# Mutating an antibody Fv against 14-3-3-like protein GF14 iota

The target is 14-3-3-like protein GF14 iota isoform X1, from Camelina sativa.

Target sequence: MSSSGSDKERETFVYMTKLSEQAERYDEMVETMKKVARVNSELTVEERNRLSVGYKNVIRARRASWKIMSSIKQNEECKGNESNVKHIKGYRQKVEDELANICQDILKPH

Starting Fv, numbered sequentially along each chain: VH: QVQLQESGPGLVKPSETLSLTCAVSGYSINKRYIWGWIRQPPGKGLEWIGSILDGSHPAYNPSLKSRVTISVDTSKNQFSLKLSSVTAADTAVYYCAGISLFIGSPENWGQGTLVTVSS VL: QSVLTQPPSVSAAPGQKVTISCSGSSSNIGFGDVSWYQQLPGTAPKRLIYDGNKRASGIPDRFSGSKSGTSATLGITGLQTGDEADYYCGTDLNLLDWVFGGGTKLEIK

Backbone model:
Amino acid sequence: MSSSGSDKERETFVYMTKLSEQAERYDEMVETMKKVARVNSELTVEERNRLSVGYKNVIRARRASWKIMSSIKQNEECKGNESNVKHIKGYRQKVEDELANICQDILKPH
Amino acid sequence: QVQLQESGPGLVKPSETLSLTCAVSGYSINKRYIWGWIRQPPGKGLEWIGSILDGSHPAYNPSLKSRVTISVDTSKNQFSLKLSSVTAADTAVYYCAGISLFIGSPENWGQGTLVTVSS
Amino acid sequence: QSVLTQPPSVSAAPGQKVTISCSGSSSNIGFGDVSWYQQLPGTAPKRLIYDGNKRASGIPDRFSGSKSGTSATLGITGLQTGDEADYYCGTDLNLLDWVFGGGTKLEIK
């Protein structure tokens, strides 16, 4: 039988989540899965697993970026390039803020 | 230089609650850092108990989850472990640890404290 | 729960080389980063390796790590009697979840 409007909207979000996973676009995958959760039904076991995979990848990407910035900072410190060190710290702080927001997002109730 | 020190009773009776505190110095406990508890029964391996990021729900080892509470006291710069309904199987050296949010593995460890569960 | 499998023990003579394996799955070692810990008798563990192959501060370069597929390896060259210890691999499964291998006793004979 035909779905209601919110069921059809939910099906579209679930499909888009599968596409973003296949495309390895994990930031979008997580955001789209949150939309699935907001539509008037709970996530299935498979959908919760997909969200978990999305978060794991988003965390991994921010950790990788942070490690790259830290390596570059150390190299510039050894060279005495204080202006560059300041710029790198600023950019690294943006990555740190993104990871902190992801952590708060994961660790909310539900 | 983050420094951690466990404290609490070394002897706990069966069925009671094991309660430990980890004092953190050289770092503010509510900064972006993960705080964990790990134990090691005598002659056996390391077992992760649980971890907490301040302001968030803790994560617990599924095999212990029903009996474990980890909490943070930011005013004292401490975090704690409570393990309820203990048995002799809970006898172990208990370690607290600090885990960088960005590296993700335990890097700072307390010295460990032996807790014996015995009547 | 030993989702990460290590040999119970390995042995070698001073000056030799040893490797210690850690076997897991695609959901842990195959996905995430591996760390290695040394635990000398009566002491707390000390991190040797993080991110699979990076040495922690102050760790000599005769300690090395590598990762391939769902397995990780700790290598120790130029073995010294002071290297006699238990060695653990570990990995996080997500942000807060952690798991250790069962441990490997290194005997220097």

All structures and binding effects here are computed predictions, not measurements.

## Heavy-chain histidine 57 to tyrosine, light-chain asparagine 94 to serine

With these mutations, predicted binding is essentially unchanged relative to the parent, the best design so far, which stays as it is. Tyr57 trades histidine's contact with target Pro109 for target Gln104 and Leu107, while heavy-chain Ser56 loses Leu107, so gains and losses may cancel. Light-chain 94 only grazes target Lys56 either way.

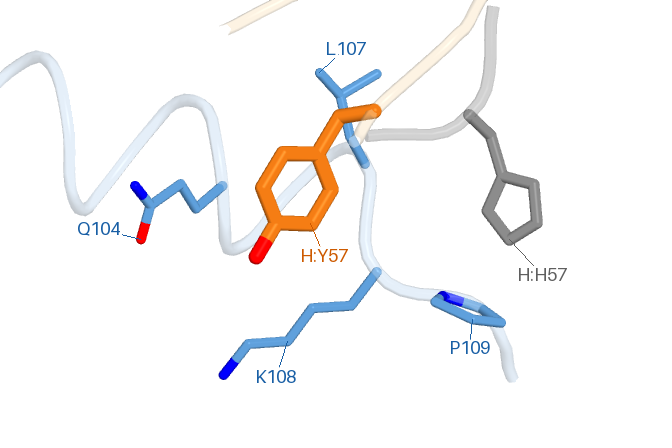
Heavy-chain histidine 57 to tyrosine near target Gln104, Leu107 and Pro109, with the old side chain gray, the new one orange and target residues blue. The close-ups each come from a single predicted structure, whose polar contacts are dashed; the text counts only contacts that most of the models share.

## Heavy-chain leucine 101 to alanine, light-chain leucine 96 to isoleucine

This pair is predicted to compromise affinity, and the parent is kept. Ala101, in CDR-H3, retains the backbone hydrogen bond to target Arg63 but no longer reaches target Leu99 and Cys103. Ile96 still meets target Leu107, so the lost hydrophobic contact at 101 is the likelier cause.

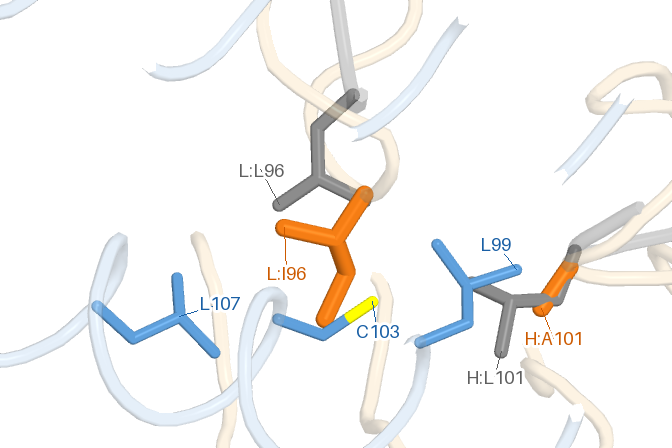
Heavy-chain leucine 101 to alanine and light-chain leucine 96 to isoleucine, with target Leu99, Cys103 and Leu107.

## Heavy-chain leucine 53 to asparagine and leucine 101 to phenylalanine

Two leucines are replaced, and the predicted outcome for binding is no real change, so the parent stays. Asn53 gives up target Leu107 but hydrogen-bonds to target Gln104. Phe101 keeps leucine's contacts and adds target Ala100, suggesting room for a nonpolar ring, although one mutation could be masking the other.

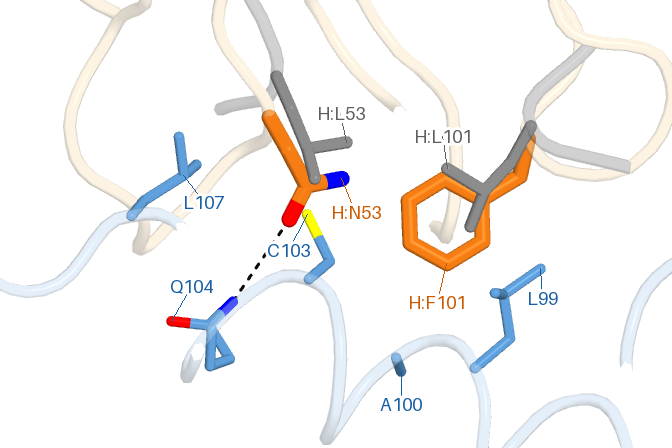
Heavy-chain leucine 53 to asparagine and leucine 101 to phenylalanine, with target Leu99, Ala100, Cys103, Gln104 and Leu107.

## Heavy-chain lysine 31 to arginine, light-chain phenylalanine 31 to tyrosine

Predicted binding is improved, and this variant becomes the parent. The CDR-H1 lysine had no lasting hold on the target. Arginine, with its broad guanidinium group, forms a salt bridge with target Asp97, hydrogen-bonds to Asn101 and Gln104, and lies against Ala100. Light-chain Tyr31 exchanges phenylalanine's contacts with target Arg60 for hydrogen bonds to the backbone of target Lys56 and Asn57. Either mutation may contribute.

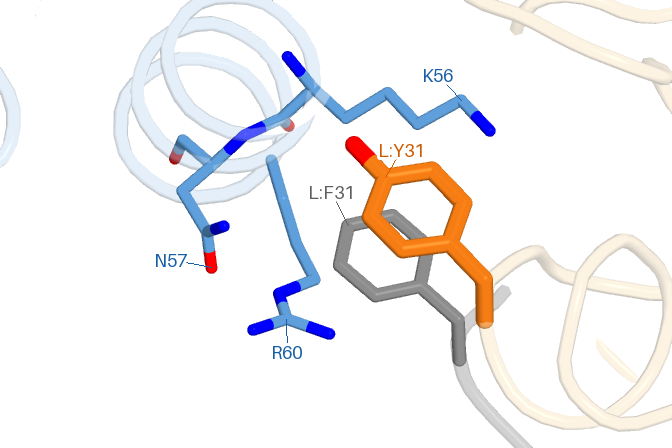
Light-chain phenylalanine 31 to tyrosine, with target Lys56, Asn57 and Arg60.

## Heavy-chain leucine 53 to tyrosine, light-chain asparagine 94 to glycine

These mutations are predicted to boost affinity, and both are carried forward. Tyr53, in CDR-H2, covers target Cys103 and Leu107 as leucine did, perhaps more fully with its flat ring. Gly94 makes only glancing contacts but may let CDR-L3 settle differently: nearby, light-chain Asp92 regains a salt bridge with target Arg63. Heavy-chain Ile103 also reaches target Trp66.

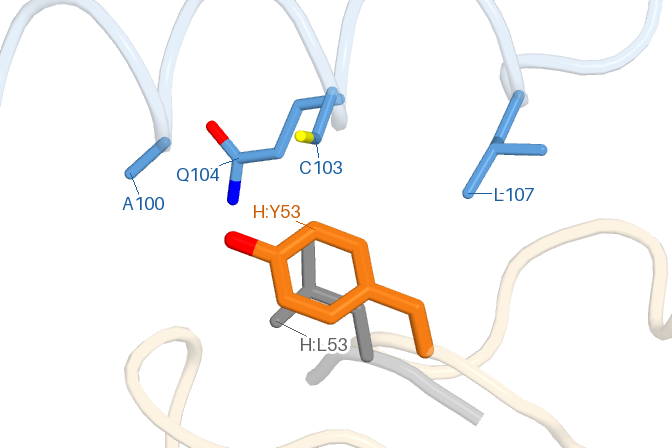
Heavy-chain leucine 53 to tyrosine, with target Ala100, Cys103, Gln104 and Leu107.

## Heavy-chain tyrosine 53 to glycine, light-chain glycine 94 to alanine

Both new residues are changed again. The predicted outcome is a decline, so the parent stands. Ala94 touches target Lys56, but Gly53 has no side chain to cover target Cys103 and Leu107. Heavy-chain Arg31 also loses its bonds to target Asp97 and Gln104, hinting that the ring steadies its neighbors.

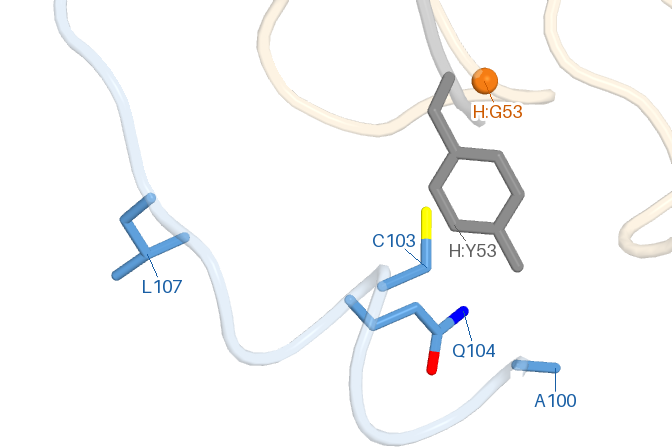
Heavy-chain tyrosine 53 to glycine, with target Ala100, Cys103, Gln104 and Leu107.

## Heavy-chain tryptophan 35 to glutamate, light-chain leucine 96 to alanine

Relative to the parent, predicted binding is improved, and both mutations are adopted. Direct contacts do not explain this: heavy-chain 35 has no persistent target contact before or after, and Ala96 gives up target Leu107. The backbones of light-chain Gly94 and Leu95 now hydrogen-bond to target Arg63, so the benefit may come from loop rearrangement.

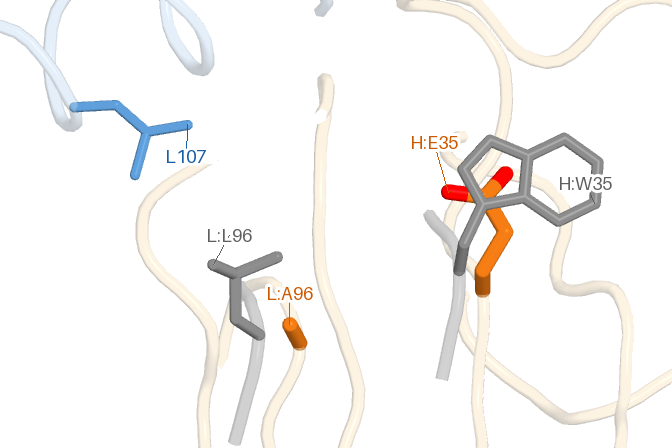
Heavy-chain tryptophan 35 to glutamate and light-chain leucine 96 to alanine, with target Leu107.

## Heavy-chain phenylalanine 102 to tryptophan and glycine 104 to leucine

This pair is predicted to compromise affinity and is dropped. Trp102 keeps target Trp66 and Glu96, loses Leu99 and gains a backbone hydrogen bond to Arg63. Leu104 presses against that arginine, which glycine only skimmed, and heavy-chain Leu101 loses its hold on both Arg63 and Leu99. Crowding in CDR-H3 is a plausible cause.

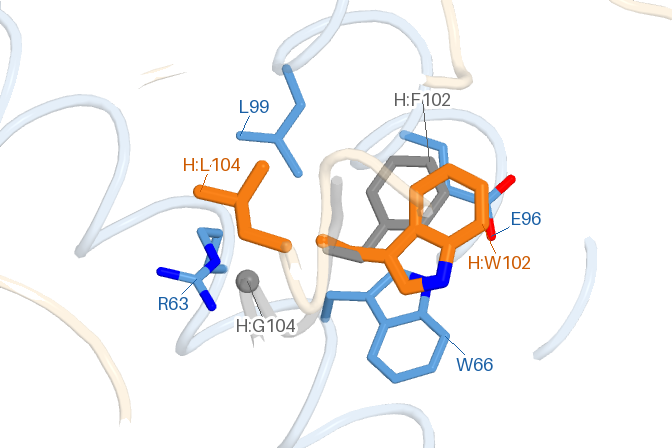
Heavy-chain phenylalanine 102 to tryptophan and glycine 104 to leucine, with target Arg63, Trp66, Glu96 and Leu99.

## Heavy-chain glycine 104 to tyrosine, light-chain aspartate 51 to leucine

Two bulkier residues go in. The predicted outcome is a decline, and neither is kept. Leu51 still touches target Lys67 but cannot form aspartate's salt bridge. Tyr104 lies against target Arg63, which loses its hydrogen bonds to the backbones of heavy-chain Leu101 and light-chain Gly94 and Leu95. Bulk at 104 again seems to disturb this arginine.

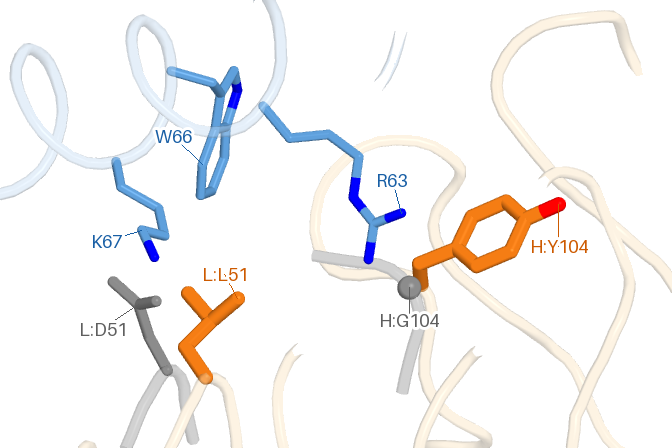
Heavy-chain glycine 104 to tyrosine and light-chain aspartate 51 to leucine, with target Arg63, Trp66 and Lys67.

## Heavy-chain arginine 32 to tyrosine, phenylalanine 102 to tryptophan and proline 106 to phenylalanine

With all three mutations, predicted binding is improved, giving a new parent. Arg32 formed a salt bridge with target Glu96. Tyr32 instead rests against Glu96 and Ala100 and hydrogen-bonds to Gln93 and Asp97, using both ring and hydroxyl. Trp102 again keeps target Trp66 and Glu96 without Leu99, and position 106 stays clear of the target. Light-chain Asp33 gains salt bridges with target Lys56 and Arg60.

No single mutation can take the credit, but tryptophan's presence here makes Leu104 the stronger suspect in the earlier decline.

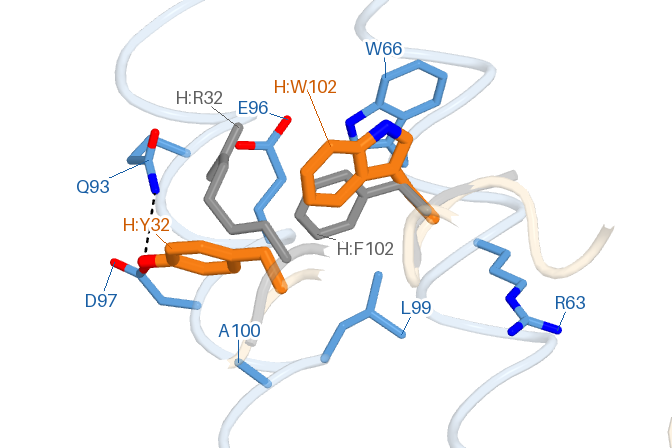
Heavy-chain arginine 32 to tyrosine and phenylalanine 102 to tryptophan, with target Arg63, Trp66, Gln93, Glu96, Asp97 and Ala100.

## Heavy-chain tyrosine 32 to arginine, light-chain leucine 95 to tryptophan

These mutations are predicted to compromise affinity severely, and the parent is retained. The restored Arg32 finds no stable partner, so all of tyrosine's contacts vanish. Trp95 keeps target Cys103 but trades Leu107 for Ile59, and its bulk may add to the damage.

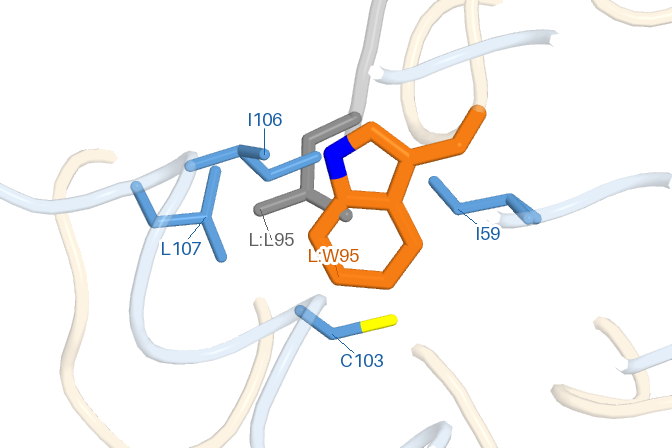
Light-chain leucine 95 to tryptophan, with target Ile59, Cys103, Ile106 and Leu107.

## Heavy-chain tyrosine 53 to serine, light-chain glycine 30 to serine

Two serines are introduced. The predicted outcome is a decline, so the parent remains. Tyr53 lay across target Cys103, Gln104 and Leu107, whereas serine only brushes Cys103 and Leu107. Heavy-chain Arg31 and Asp54 also lose Gln104. Light-chain 30 stays away from the target, making the missing ring the likelier explanation.

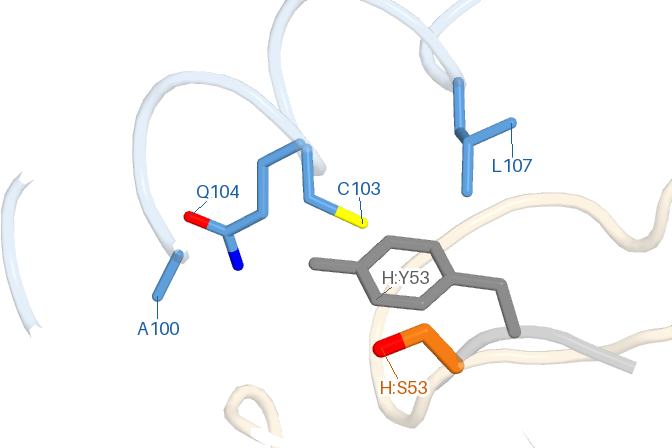
Heavy-chain tyrosine 53 to serine, with target Ala100, Cys103, Gln104 and Leu107.

## Heavy-chain leucine 101 to tyrosine and glycine 104 to glutamine

Predicted binding is greatly weakened relative to the parent, and the variant is discarded. Tyr101 keeps target Arg63, Leu99 and Cys103 but loses Ala100, and its hydroxyl may suit this nonpolar patch poorly. Gln104 of the heavy chain leans on target Arg63, like the other replacements for this glycine. Heavy-chain Arg31 also loses its hydrogen bonds to target Asn101 and Gln104.

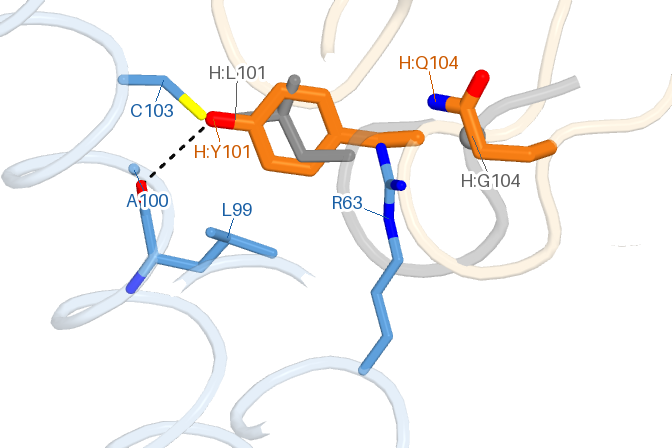
Heavy-chain leucine 101 to tyrosine and glycine 104 to glutamine, with target Arg63, Leu99, Ala100 and Cys103.

## Heavy-chain tyrosine 53 to leucine, light-chain leucine 95 to glycine

This pair is predicted to compromise affinity and is not kept. Leu53 holds target Cys103 and Leu107 but misses Gln104, as heavy-chain Arg31 now does too. Gly95 abandons target Cys103 and Leu107 and merely skims Ile106. Both mutations thin the cover over one stretch of helix, so both may cost something.

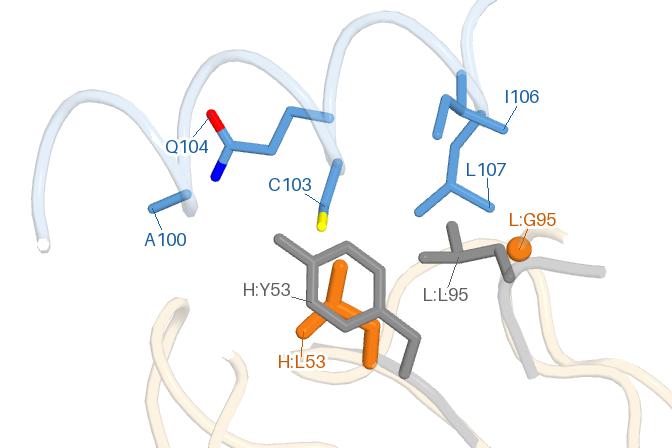
Heavy-chain tyrosine 53 to leucine and light-chain leucine 95 to glycine, with target Cys103, Gln104, Ile106 and Leu107.

## Heavy-chain arginine 31 to threonine, light-chain tyrosine 50 to leucine

One residue changes in each chain. The predicted outcome is a steep decline, and the parent stays. Short, uncharged Thr31 loses the salt bridge with target Asp97 and the hydrogen bonds to Asn101 and Gln104. Leu50, in the framework, loses tyrosine's contact with target Lys67. Arginine's network probably matters more, though the two are not tested separately.

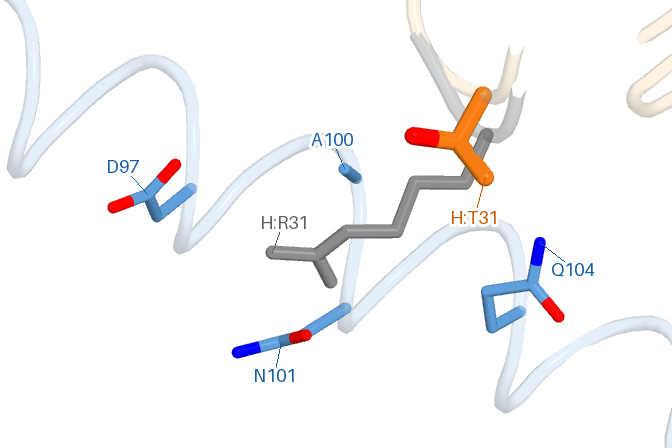
Heavy-chain arginine 31 to threonine, with target Asp97, Ala100, Asn101 and Gln104.

## Heavy-chain tyrosine 53 to serine and tryptophan 102 to phenylalanine, light-chain tyrosine 31 to phenylalanine

Predicted binding is much weakened, and the parent is retained. Ser53 keeps only a faint contact with target Cys103. Phe102 regains target Leu99, and light-chain Phe31 trades target Ser52 for Asn57 and more contact with Arg60. The Fv also shifts on the target, which makes the loss hard to apportion.

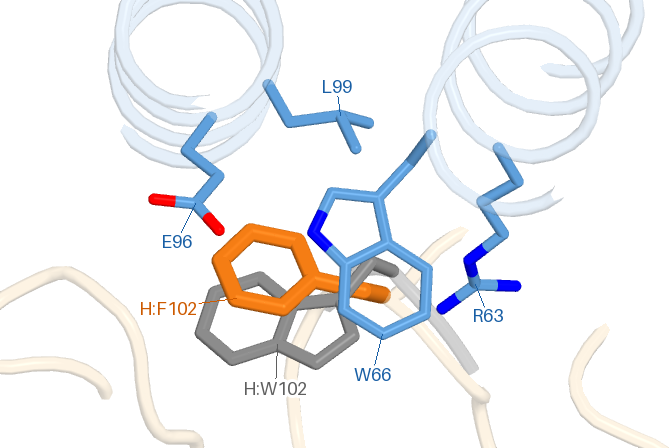
Heavy-chain tryptophan 102 to phenylalanine, with target Arg63, Trp66, Glu96 and Leu99.

## The final design

The best design is the parent that last gained heavy-chain Tyr32, Trp102 and Phe106. It also carries heavy-chain Arg31, Glu35 and Tyr53 and light-chain Tyr31, Gly94 and Ala96. It is predicted to bind far better than the starting Fv, with a confidently modelled interface.

Final sequence: VH: QVQLQESGPGLVKPSETLSLTCAVSGYSINRYYIEGWIRQPPGKGLEWIGSIYDGSHPAYNPSLKSRVTISVDTSKNQFSLKLSSVTAADTAVYYCAGISLWIGSFENWGQGTLVTVSS VL: QSVLTQPPSVSAAPGQKVTISCSGSSSNIGYGDVSWYQQLPGTAPKRLIYDGNKRASGIPDRFSGSKSGTSATLGITGLQTGDEADYYCGTDLGLADWVFGGGTKLEIK

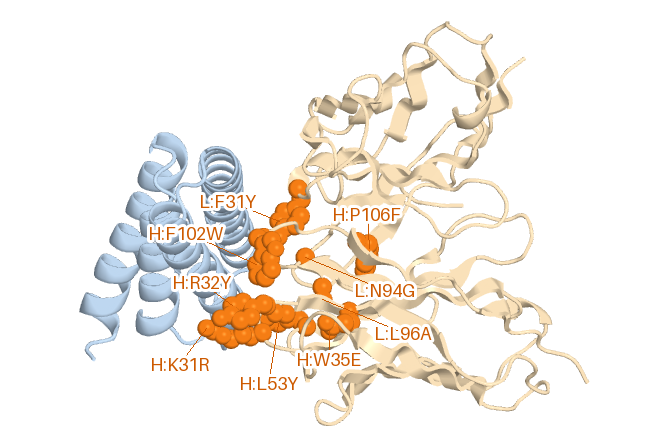
The final complex, with the target pale blue, the binder pale orange and side chains that differ from the start as orange spheres.

## What this target wants from a binder

Along the helical target surface from Gln93 to Leu107, the predictions favor polar bonding beside hydrophobic cover. Heavy-chain Arg31 and Tyr32 supply long, hydrogen-bonding side chains for target Gln93, Asp97, Asn101 and Gln104. Heavy-chain Tyr53 and the leucines at heavy-chain 101 and light-chain 95 together cover target Leu99, Cys103 and Leu107, while an aromatic residue at heavy-chain 102 meets target Trp66.

For the basic target residues Lys56, Arg60, Arg63 and Lys67, the predictions favor aspartates at light-chain 33, 51 and 92, along with backbone hydrogen bonds. Of these aspartates, only Asp51 is ever mutated.

The predictions argue against glycine or serine at heavy-chain 53, shortening heavy-chain 31 or 101, restoring arginine at heavy-chain 32, and glycine or tryptophan at light-chain 95. They also favor keeping glycine at heavy-chain 104, apparently to leave room for target Arg63. Because every variant combines mutations, these preferences are inferences, firmest where they recur, as at heavy-chain 53 and 104.